The starting design was a nanobody (VHH) directed at a helix-turn-helix protein from Corynebacterium.

Target sequence: MAGHPRRKPDTYGLEIAAQMRSVLAAHNLRQRRVAELTSISTSQLSQYFRGEKSPTVDEFIEICIAMDIPPQEVFTKAIETVAARHRQIPGVEAYGATQRMMTGRS

Starting nanobody: QVQLQESGGGLVQPGGSLRLSCIASGRTSGVTQMGWFRQVPGKERTFVSGIMLKSDFTYYVNSVKGRFTISRDRAKNTVYLQMNSLKPEDTAVYYCAARERGGLFSYWGQGTQVTVSS

Predicted structure:
């Protein structure tokens, strides 16, 4: 049987990709430089950063070392970001219309 | 630039311990990671262990996990490699190395010999 396609990234995989892109920007790094610092091809890295494919755990660690970011920091921020999104979903407001704010203090 | 000076190498019996030290001096503010590499005569330099200086995140080659520990003293600008349960295959010249963000490990010490023999 021919090989199976790798599972596409879902909620957490997509957010890990977003966090990795954020690290590139924050550390002023280009993907090509990261490829030069890892054993991962530029083509494959591009897919990882775009969230089209997930790195293996060992590849993820290697990317984080190359980008000078602790892997646990990337992973933790990804989980926290997803959790924060779920808390922002309105689902149990049982009353109607009172959303008035005339004067507010921040 | 960055100067690295190793110390602590020597001759030790199998099962013994050594602690290597590496003092960094010069323009060290751009250095983000330090680590240790080793070289056996006739072979290329290979990675042993590294540490991210801001976070203290540590990483190791599999053959030394559980036996070697990398650490650092922020006040002394010094990185250590504690080598326990030493084996003959650990015999090598050990080099301290440093890198800047986005760079290779490009700053190197002179090396210190570690010999594990009965």
């Amino acid at each position: 049987m021919a090989g199976h396609p790798r599972r596409k990234p879902d909620t957490y995989g997509l957010e890990i990709a977003a966090q990795m892109r954020s690290v590139l920007a924050a550390h002023n790094l280009r993907q090509r430089r990261v490829a030069e610092l890892t054993s991962i091809s530029t083509s494959q890295l591009s897919q990882y950063f775009r969230g089209e494919k997930s790195p293996t755990v060992d590849e993820f660690i290697e990317i984080c070392i190359a980008m000078d970011i602790p892997p646990q920091e990337v992973f933790t921020k990804a989980i926290e970001t997803v959790a924060a999104r779920h808390r922002q979903i309105p689902g149990v407001e049982a009353y109607g219309a009172t959303q008035r704010m005339m004067t507010g203090r921040s | 630039q960055v100067q690295l000076q190793e110390s602590g190498g020597g001759l030790v019996q199998p099962g013994g311990s050594l602690r290597l030290s590496c003092i960094a001096s010069g323009r060290t503010s751009g250095v983000t990671q330090m680590g240790w590499f080793r070289q056996v005569p006739g072979k290329e330099r290979t990675f042993v262990s590294g540490i991210m200086l801001k976070s203290d995140f540590t990483y190791y080659v599999n053959s030394v996990k559980g036996r070697f520990t990398i650490s650092r003293d922020r006040a002394k600008n010094t990185v250590y490699l504690q080598m326990n349960s030493l084996k003959p295959e650990d015999t090598a010249v050990y080099y301290c190395a440093a890198r800047e963000r986005g760079g290779l490990f490009s700053y190197w010490g002179q090396g210190t010999q570690v010999t594990v023999s009965s």

Residues are numbered sequentially along each chain, without an antibody numbering scheme. All structures and effects described here came from a prediction model and may not reflect real binding.

The nanobody sat against the target with all three CDRs. CDR1 met target Ile65 and Asp68, while CDR2 covered Ile65 and the stretch from Asp68 to Gln72. CDR3 reached target His27, Arg33 and Leu37, as well as Ile65, Ala66 and Asp68. Each new design was built from, and compared with, the best so far, called the reference.

The first design combined Ser29Asp, Met52Ile and Arg99Lys. Binder Ser29 had no steady contact, Met52 lay against target Ile65, Asp68, Ile69 and Pro70, and Arg99 hydrogen-bonded to the backbone of target Ile65 and Ala66. Predicted binding weakened greatly relative to the reference. The complex could not be placed reliably, and no single replacement could be blamed.

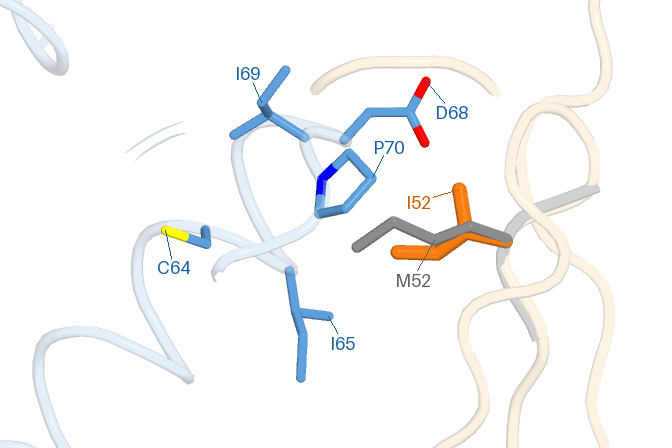
Met52Ile laid onto the reference pose near target Ile65 and Asp68 to Pro70, with the old side chain gray, the new one orange and target residues blue. Here and below, any dashes link polar atoms that lie close in one sampled model; only those that persist from model to model count as bonds in the text.

Arg99His changed only the arginine that bonded to the target backbone at Ile65 and Ala66. The model expected binding to fall sharply and settled on no clear pose. Histidine, shorter and mostly neutral, probably could not reach those carbonyls.

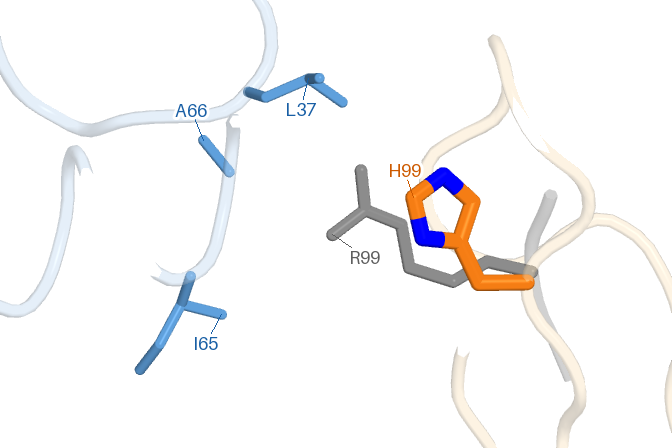
Arg99His laid onto the reference pose, with target Leu37, Ile65 and Ala66.

Arg99Lys was then tried alone at the same backbone-bonding position. This variant was predicted to be the weaker binder. The lysine formed a salt bridge with target Asp68 in place of the backbone bonds. Binder Arg101 lost its own bridge to Asp68, though it stayed in contact, and Gly102 gained a backbone bond there. Thr32 left target Asp68, and Phe57 left target Gln72. Keeping the charge seemed insufficient without arginine's broad, hydrogen-donating guanidinium group.

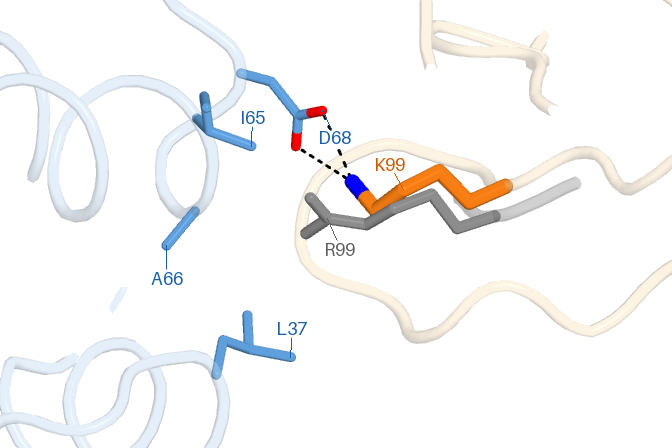
Arg99Lys with target Leu37, Ile65, Ala66 and Asp68.

The next design carried Thr32Asn, Arg101Met and Gly102Tyr. Thr32 had rested on target Asp68, Arg101 had touched target His27 and paired with Asp68, and the Gly102 backbone had bonded to target Arg33. As modelled, the nanobody bound less readily, with an uncertain pose. Methionine cannot form a salt bridge, but its effect could not be separated from the others.

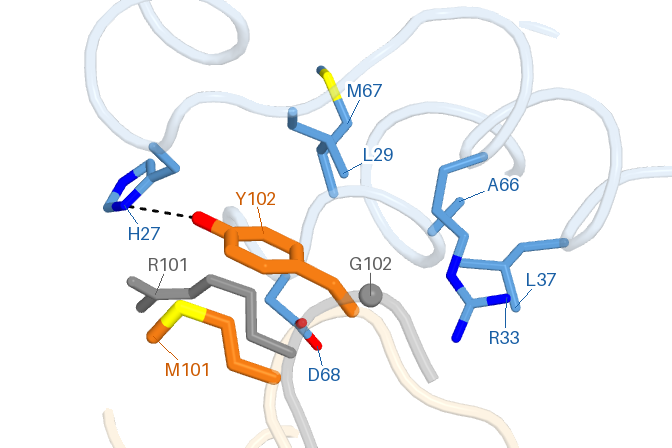
Gly102Tyr and Arg101Met with target residues including His27, Arg33 and Asp68.

Thr32Asp, Ser55Ile and Gly102Tyr replaced residues touching target Asp68, Pro70 and Arg33, respectively. Together they made predicted binding much weaker and left no dependable pose. A carboxylate beside target Asp68 might have been repelled, or the tyrosine crowded, but neither was tested alone.

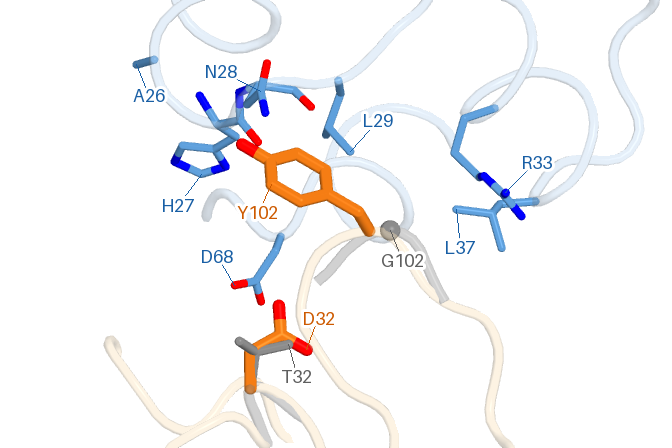
Gly102Tyr and Thr32Asp laid onto the reference pose, with target residues including His27, Arg33 and Asp68.

Tyr59Phe removed the hydroxyl from a ring resting on target Ile65. In the prediction, this seemed to hurt binding badly, and the pose became uncertain. The contacts did not explain why, since phenylalanine kept the ring.

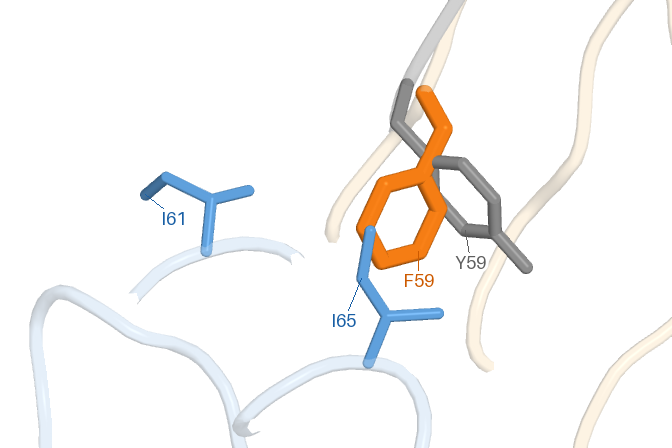
Tyr59Phe laid onto the reference pose, with target Ile61 and Ile65.

Tyr59Ser kept a hydroxyl but removed the ring that met target Ile65. Computed binding weakened greatly, with no trustworthy pose. Neither a ring nor a hydroxyl sufficed, suggesting that the whole tyrosine mattered.

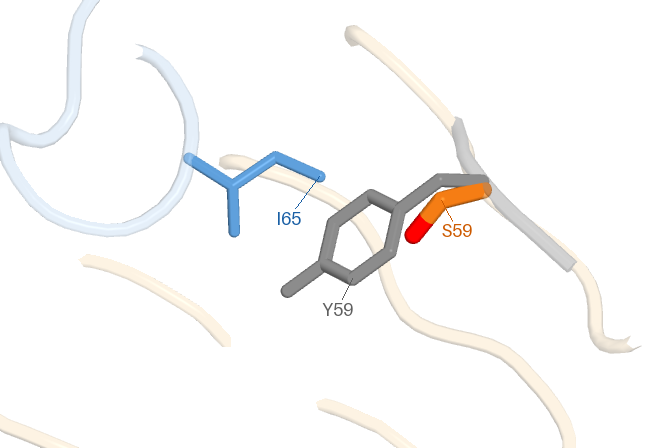
Tyr59Ser laid onto the reference pose, with target Ile65.

Arg99Ile put a branched hydrocarbon where arginine had bonded to target Ile65 and Ala66. The model expected binding to fall steeply and could not position the nanobody with confidence. Isoleucine's side chain donates no hydrogen bonds, so it presumably left those carbonyls without a partner.

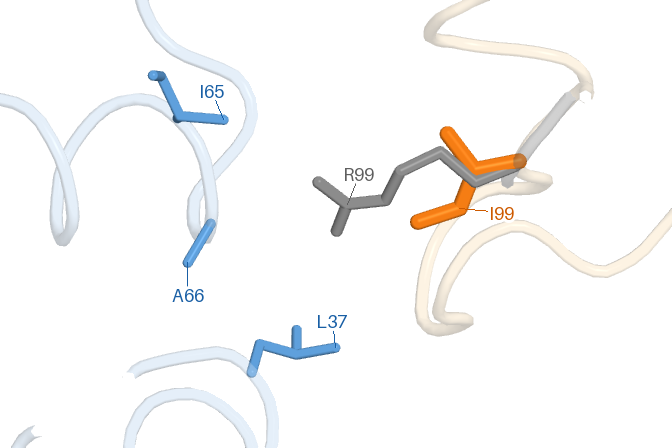
Arg99Ile laid onto the reference pose, with target Leu37, Ile65 and Ala66.

Phe57Arg replaced a ring lying against target Ile65, Pro71 and Gln72. Versus the reference, this variant was predicted to be much the weaker binder, and its pose was unresolved. A flexible, charged side chain probably suited this largely nonpolar patch poorly.

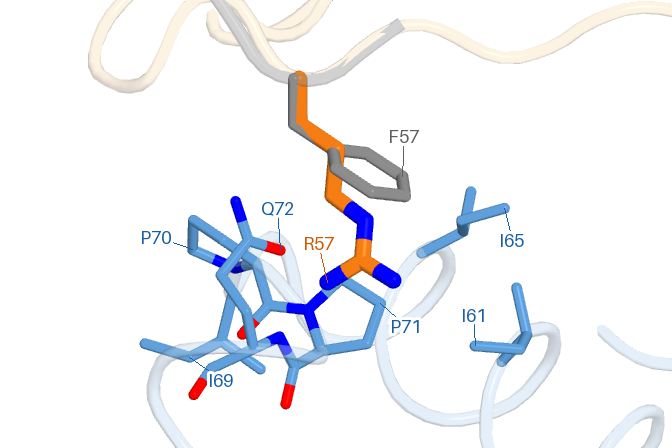
Phe57Arg laid onto the reference pose, with target residues including Ile65, Pro71 and Gln72.

Ser55Asn, Tyr59Gly and Arg99Gln came together, altering the contacts with target Pro70, the Ile65 side chain and the Ile65 and Ala66 backbone. The modelled nanobody bound far less readily and had no reliable placement. This agreed with the earlier single replacements at binder positions 59 and 99, but revealed little about position 55.

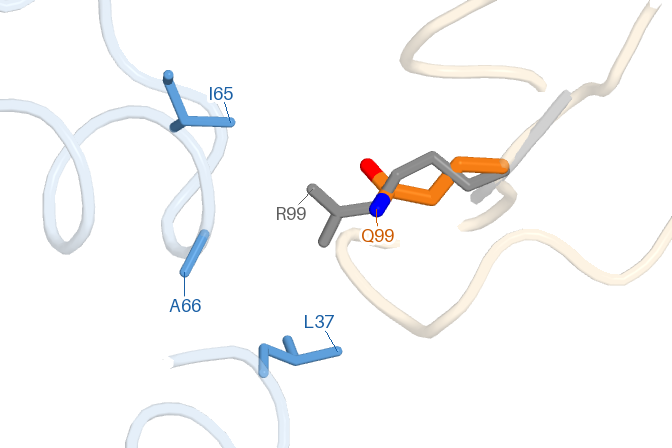
Arg99Gln laid onto the reference pose, with target Leu37, Ile65 and Ala66.

Gln33Asn shortened the binder glutamine that hydrogen-bonded to target Asp68 and the backbone of target Ile65. It made predicted binding much weaker, and the pose was doubtful. The amide remained but, one carbon shorter, probably could not reach both partners.

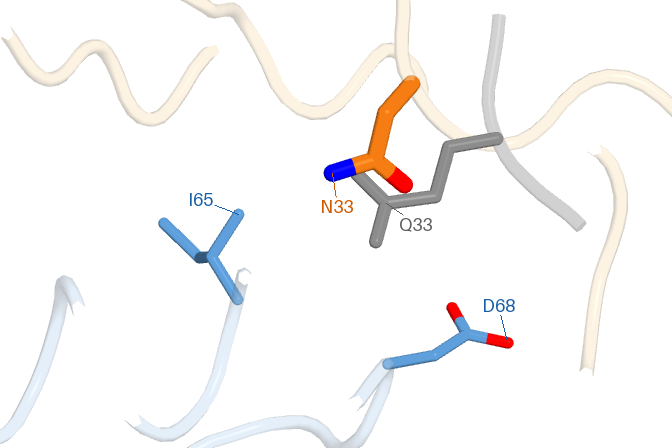
Gln33Asn with target Ile65 and Asp68.

Gln33Leu gave the same link to target Ile65 and Asp68 a nonpolar side chain of similar size. This seemed to hurt computed binding severely, again without a credible pose. The position apparently needed both glutamine's reach and its amide.

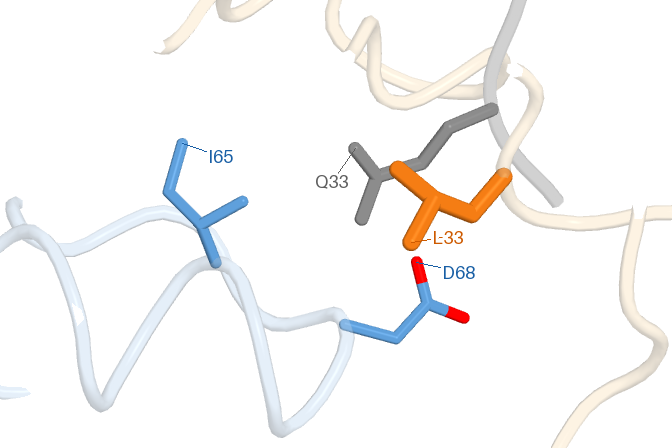
Gln33Leu with target Ile65 and Asp68.

Gly102Ser added a small side chain where the binder backbone bonded to target Arg33. Predicted binding improved, and this design became the reference. The backbone bond persisted, binder Leu104 gained contact with target Glu36, and Ser55 lost contact with target Pro70. Serine may have adjusted the CDR3 loop, although the contacts gave no firm explanation.

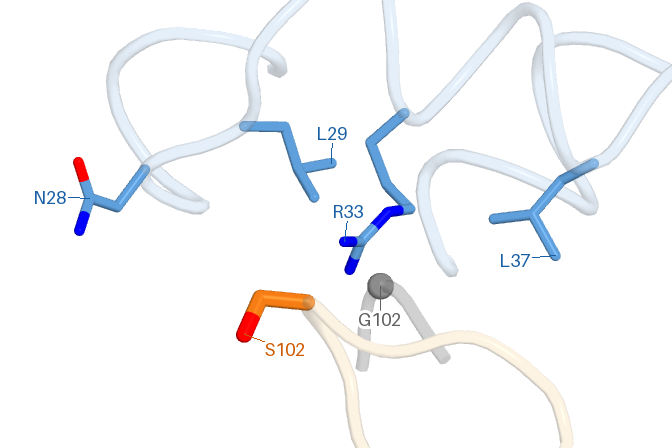
Gly102Ser with target Asn28, Leu29, Arg33 and Leu37.

Arg99Ser truncated the arginine, which in this reference lay against target Leu37 as well as bonding to Ile65 and Ala66. The model expected binding to fall heavily and found no convincing pose. Serine was probably too short for either role.

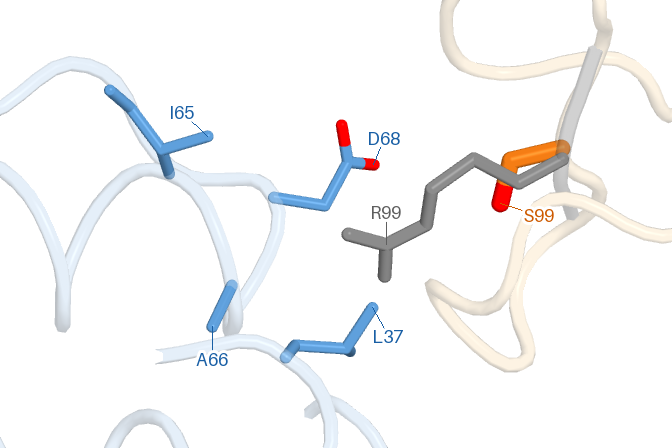
Arg99Ser laid onto the reference pose, with target Leu37, Ile65, Ala66 and Asp68.

Gly103Asp placed an acid where glycine had only grazed target Arg33 and Leu37. The variant was predicted to be the weaker binder. This was despite a new salt bridge with target Arg33 and the return of binder Ser55 to target Pro70. The charge pair may not have repaid the loss of glycine's backbone freedom.

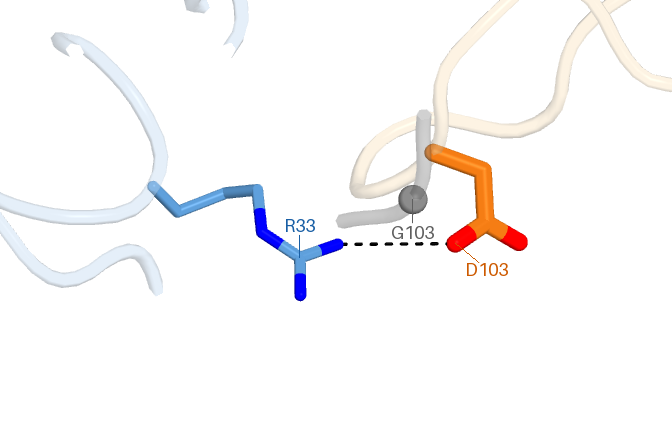
Gly103Asp with target Arg33.

Leu104Arg replaced a leucine resting on target Glu36 and Leu37. The modelled nanobody now bound more readily, and the replacement joined Ser102 in the reference. The arginine hydrogen-bonded to the backbone of target Glu36 while still touching Leu37, and binder Ser55 regained target Pro70. Its long chain probably preserved the nonpolar contact while its tip added a polar one.

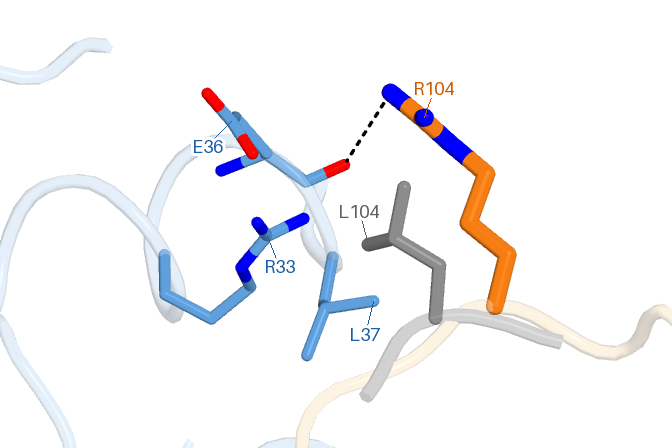
Leu104Arg with target Arg33, Glu36 and Leu37.

Gly103Leu enlarged the glycine, now only brushing target Leu37. It made predicted binding weaker. The leucine made just marginal contact with target Arg33 and Leu37. At target Asp68, binder Thr32 gained a hydrogen bond and Arg99 a salt bridge, while Arg101 lost its bridge. With acidic and nonpolar replacements both disfavored, the loop seemed to prefer glycine here.

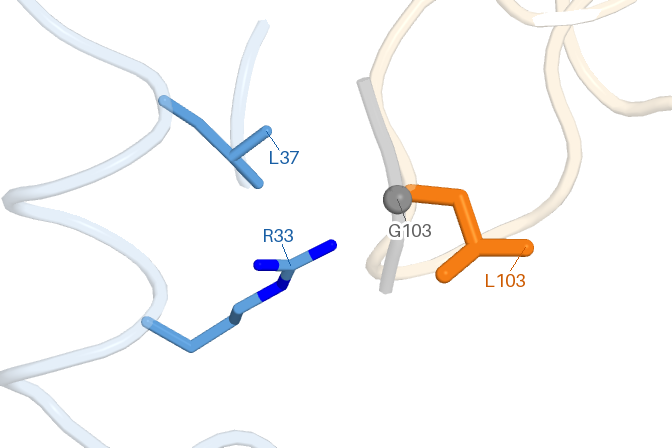
Gly103Leu with target Arg33 and Leu37.

Met52Leu, Lys54Asp and Ser102Gly were introduced together. Met52 had touched target Ile65 and Asp68 to Pro70, Lys54 had no steady contact, and the Ser102 backbone had bonded to target Arg33. The combination seemed to help predicted binding and became the reference. Leu52 kept the methionine's contacts except Ile65, Asp54 had no steady partner, and the restored Gly102 only skimmed the target. Binder Phe57 gained target Pro70 and Gln72, Thr32 hydrogen-bonded to target Asp68, and Arg99 lost its bond to target Ile65. CDR2 may have seated more snugly, but no one replacement could be credited.

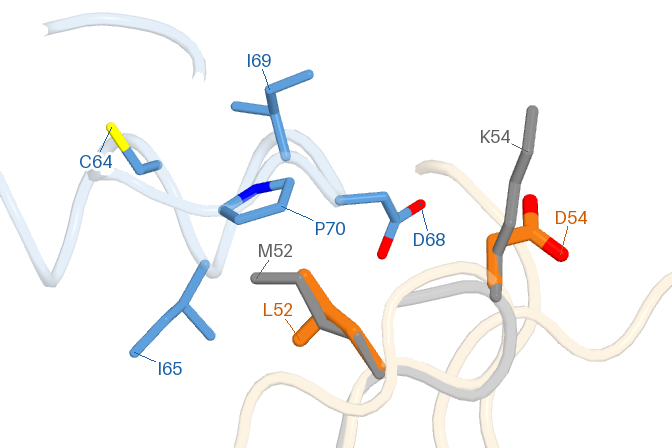
Met52Leu and Lys54Asp with target Cys64, Ile65, Asp68, Ile69 and Pro70.

That design was the best overall, with a confidently modelled interface and predicted binding far better than at the start. It differed from the starting nanobody by Met52Leu, Lys54Asp and Leu104Arg.

Final nanobody: QVQLQESGGGLVQPGGSLRLSCIASGRTSGVTQMGWFRQVPGKERTFVSGILLDSDFTYYVNSVKGRFTISRDRAKNTVYLQMNSLKPEDTAVYYCAARERGGRFSYWGQGTQVTVSS

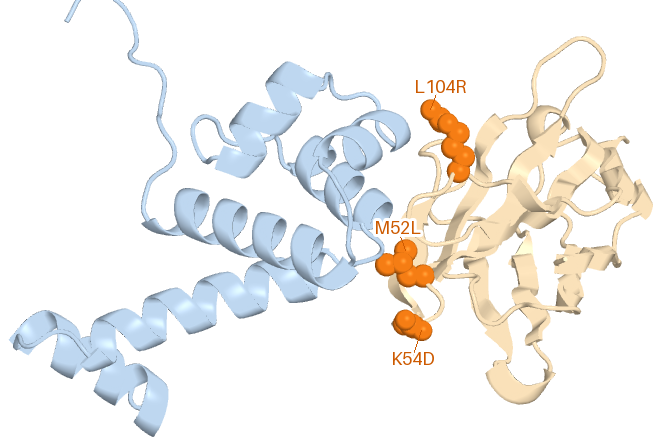
The whole final complex, with the target pale blue, the binder pale orange and the side chains that differ from the start as orange spheres.

For this target, the predictions favored polar partners around Asp68 and the exposed backbone at the neighboring helix end. Binder Gln33 linked target Ile65 and Asp68, Arg99 bonded to the Ala66 backbone, both Arg99 and Arg101 paired with Asp68, and Thr32 hydrogen-bonded to it. The target surface from Ile65 to Gln72 suited nonpolar and aromatic cover from binder Leu52, Phe57 and Tyr59, with Ser55 beside target Pro70. On the other helix, arginine was preferred to leucine at binder position 104, where it reached the backbone of target Glu36.

The predictions also favored keeping CDR3 small at its turn, with glycine or serine at position 102 and glycine at 103. They argued against shortening binder Gln33 or Arg99 or making either nonpolar, putting arginine at position 57, and trimming Tyr59. Even a new salt bridge, as with Lys99 or Asp103, did not ensure better predicted binding.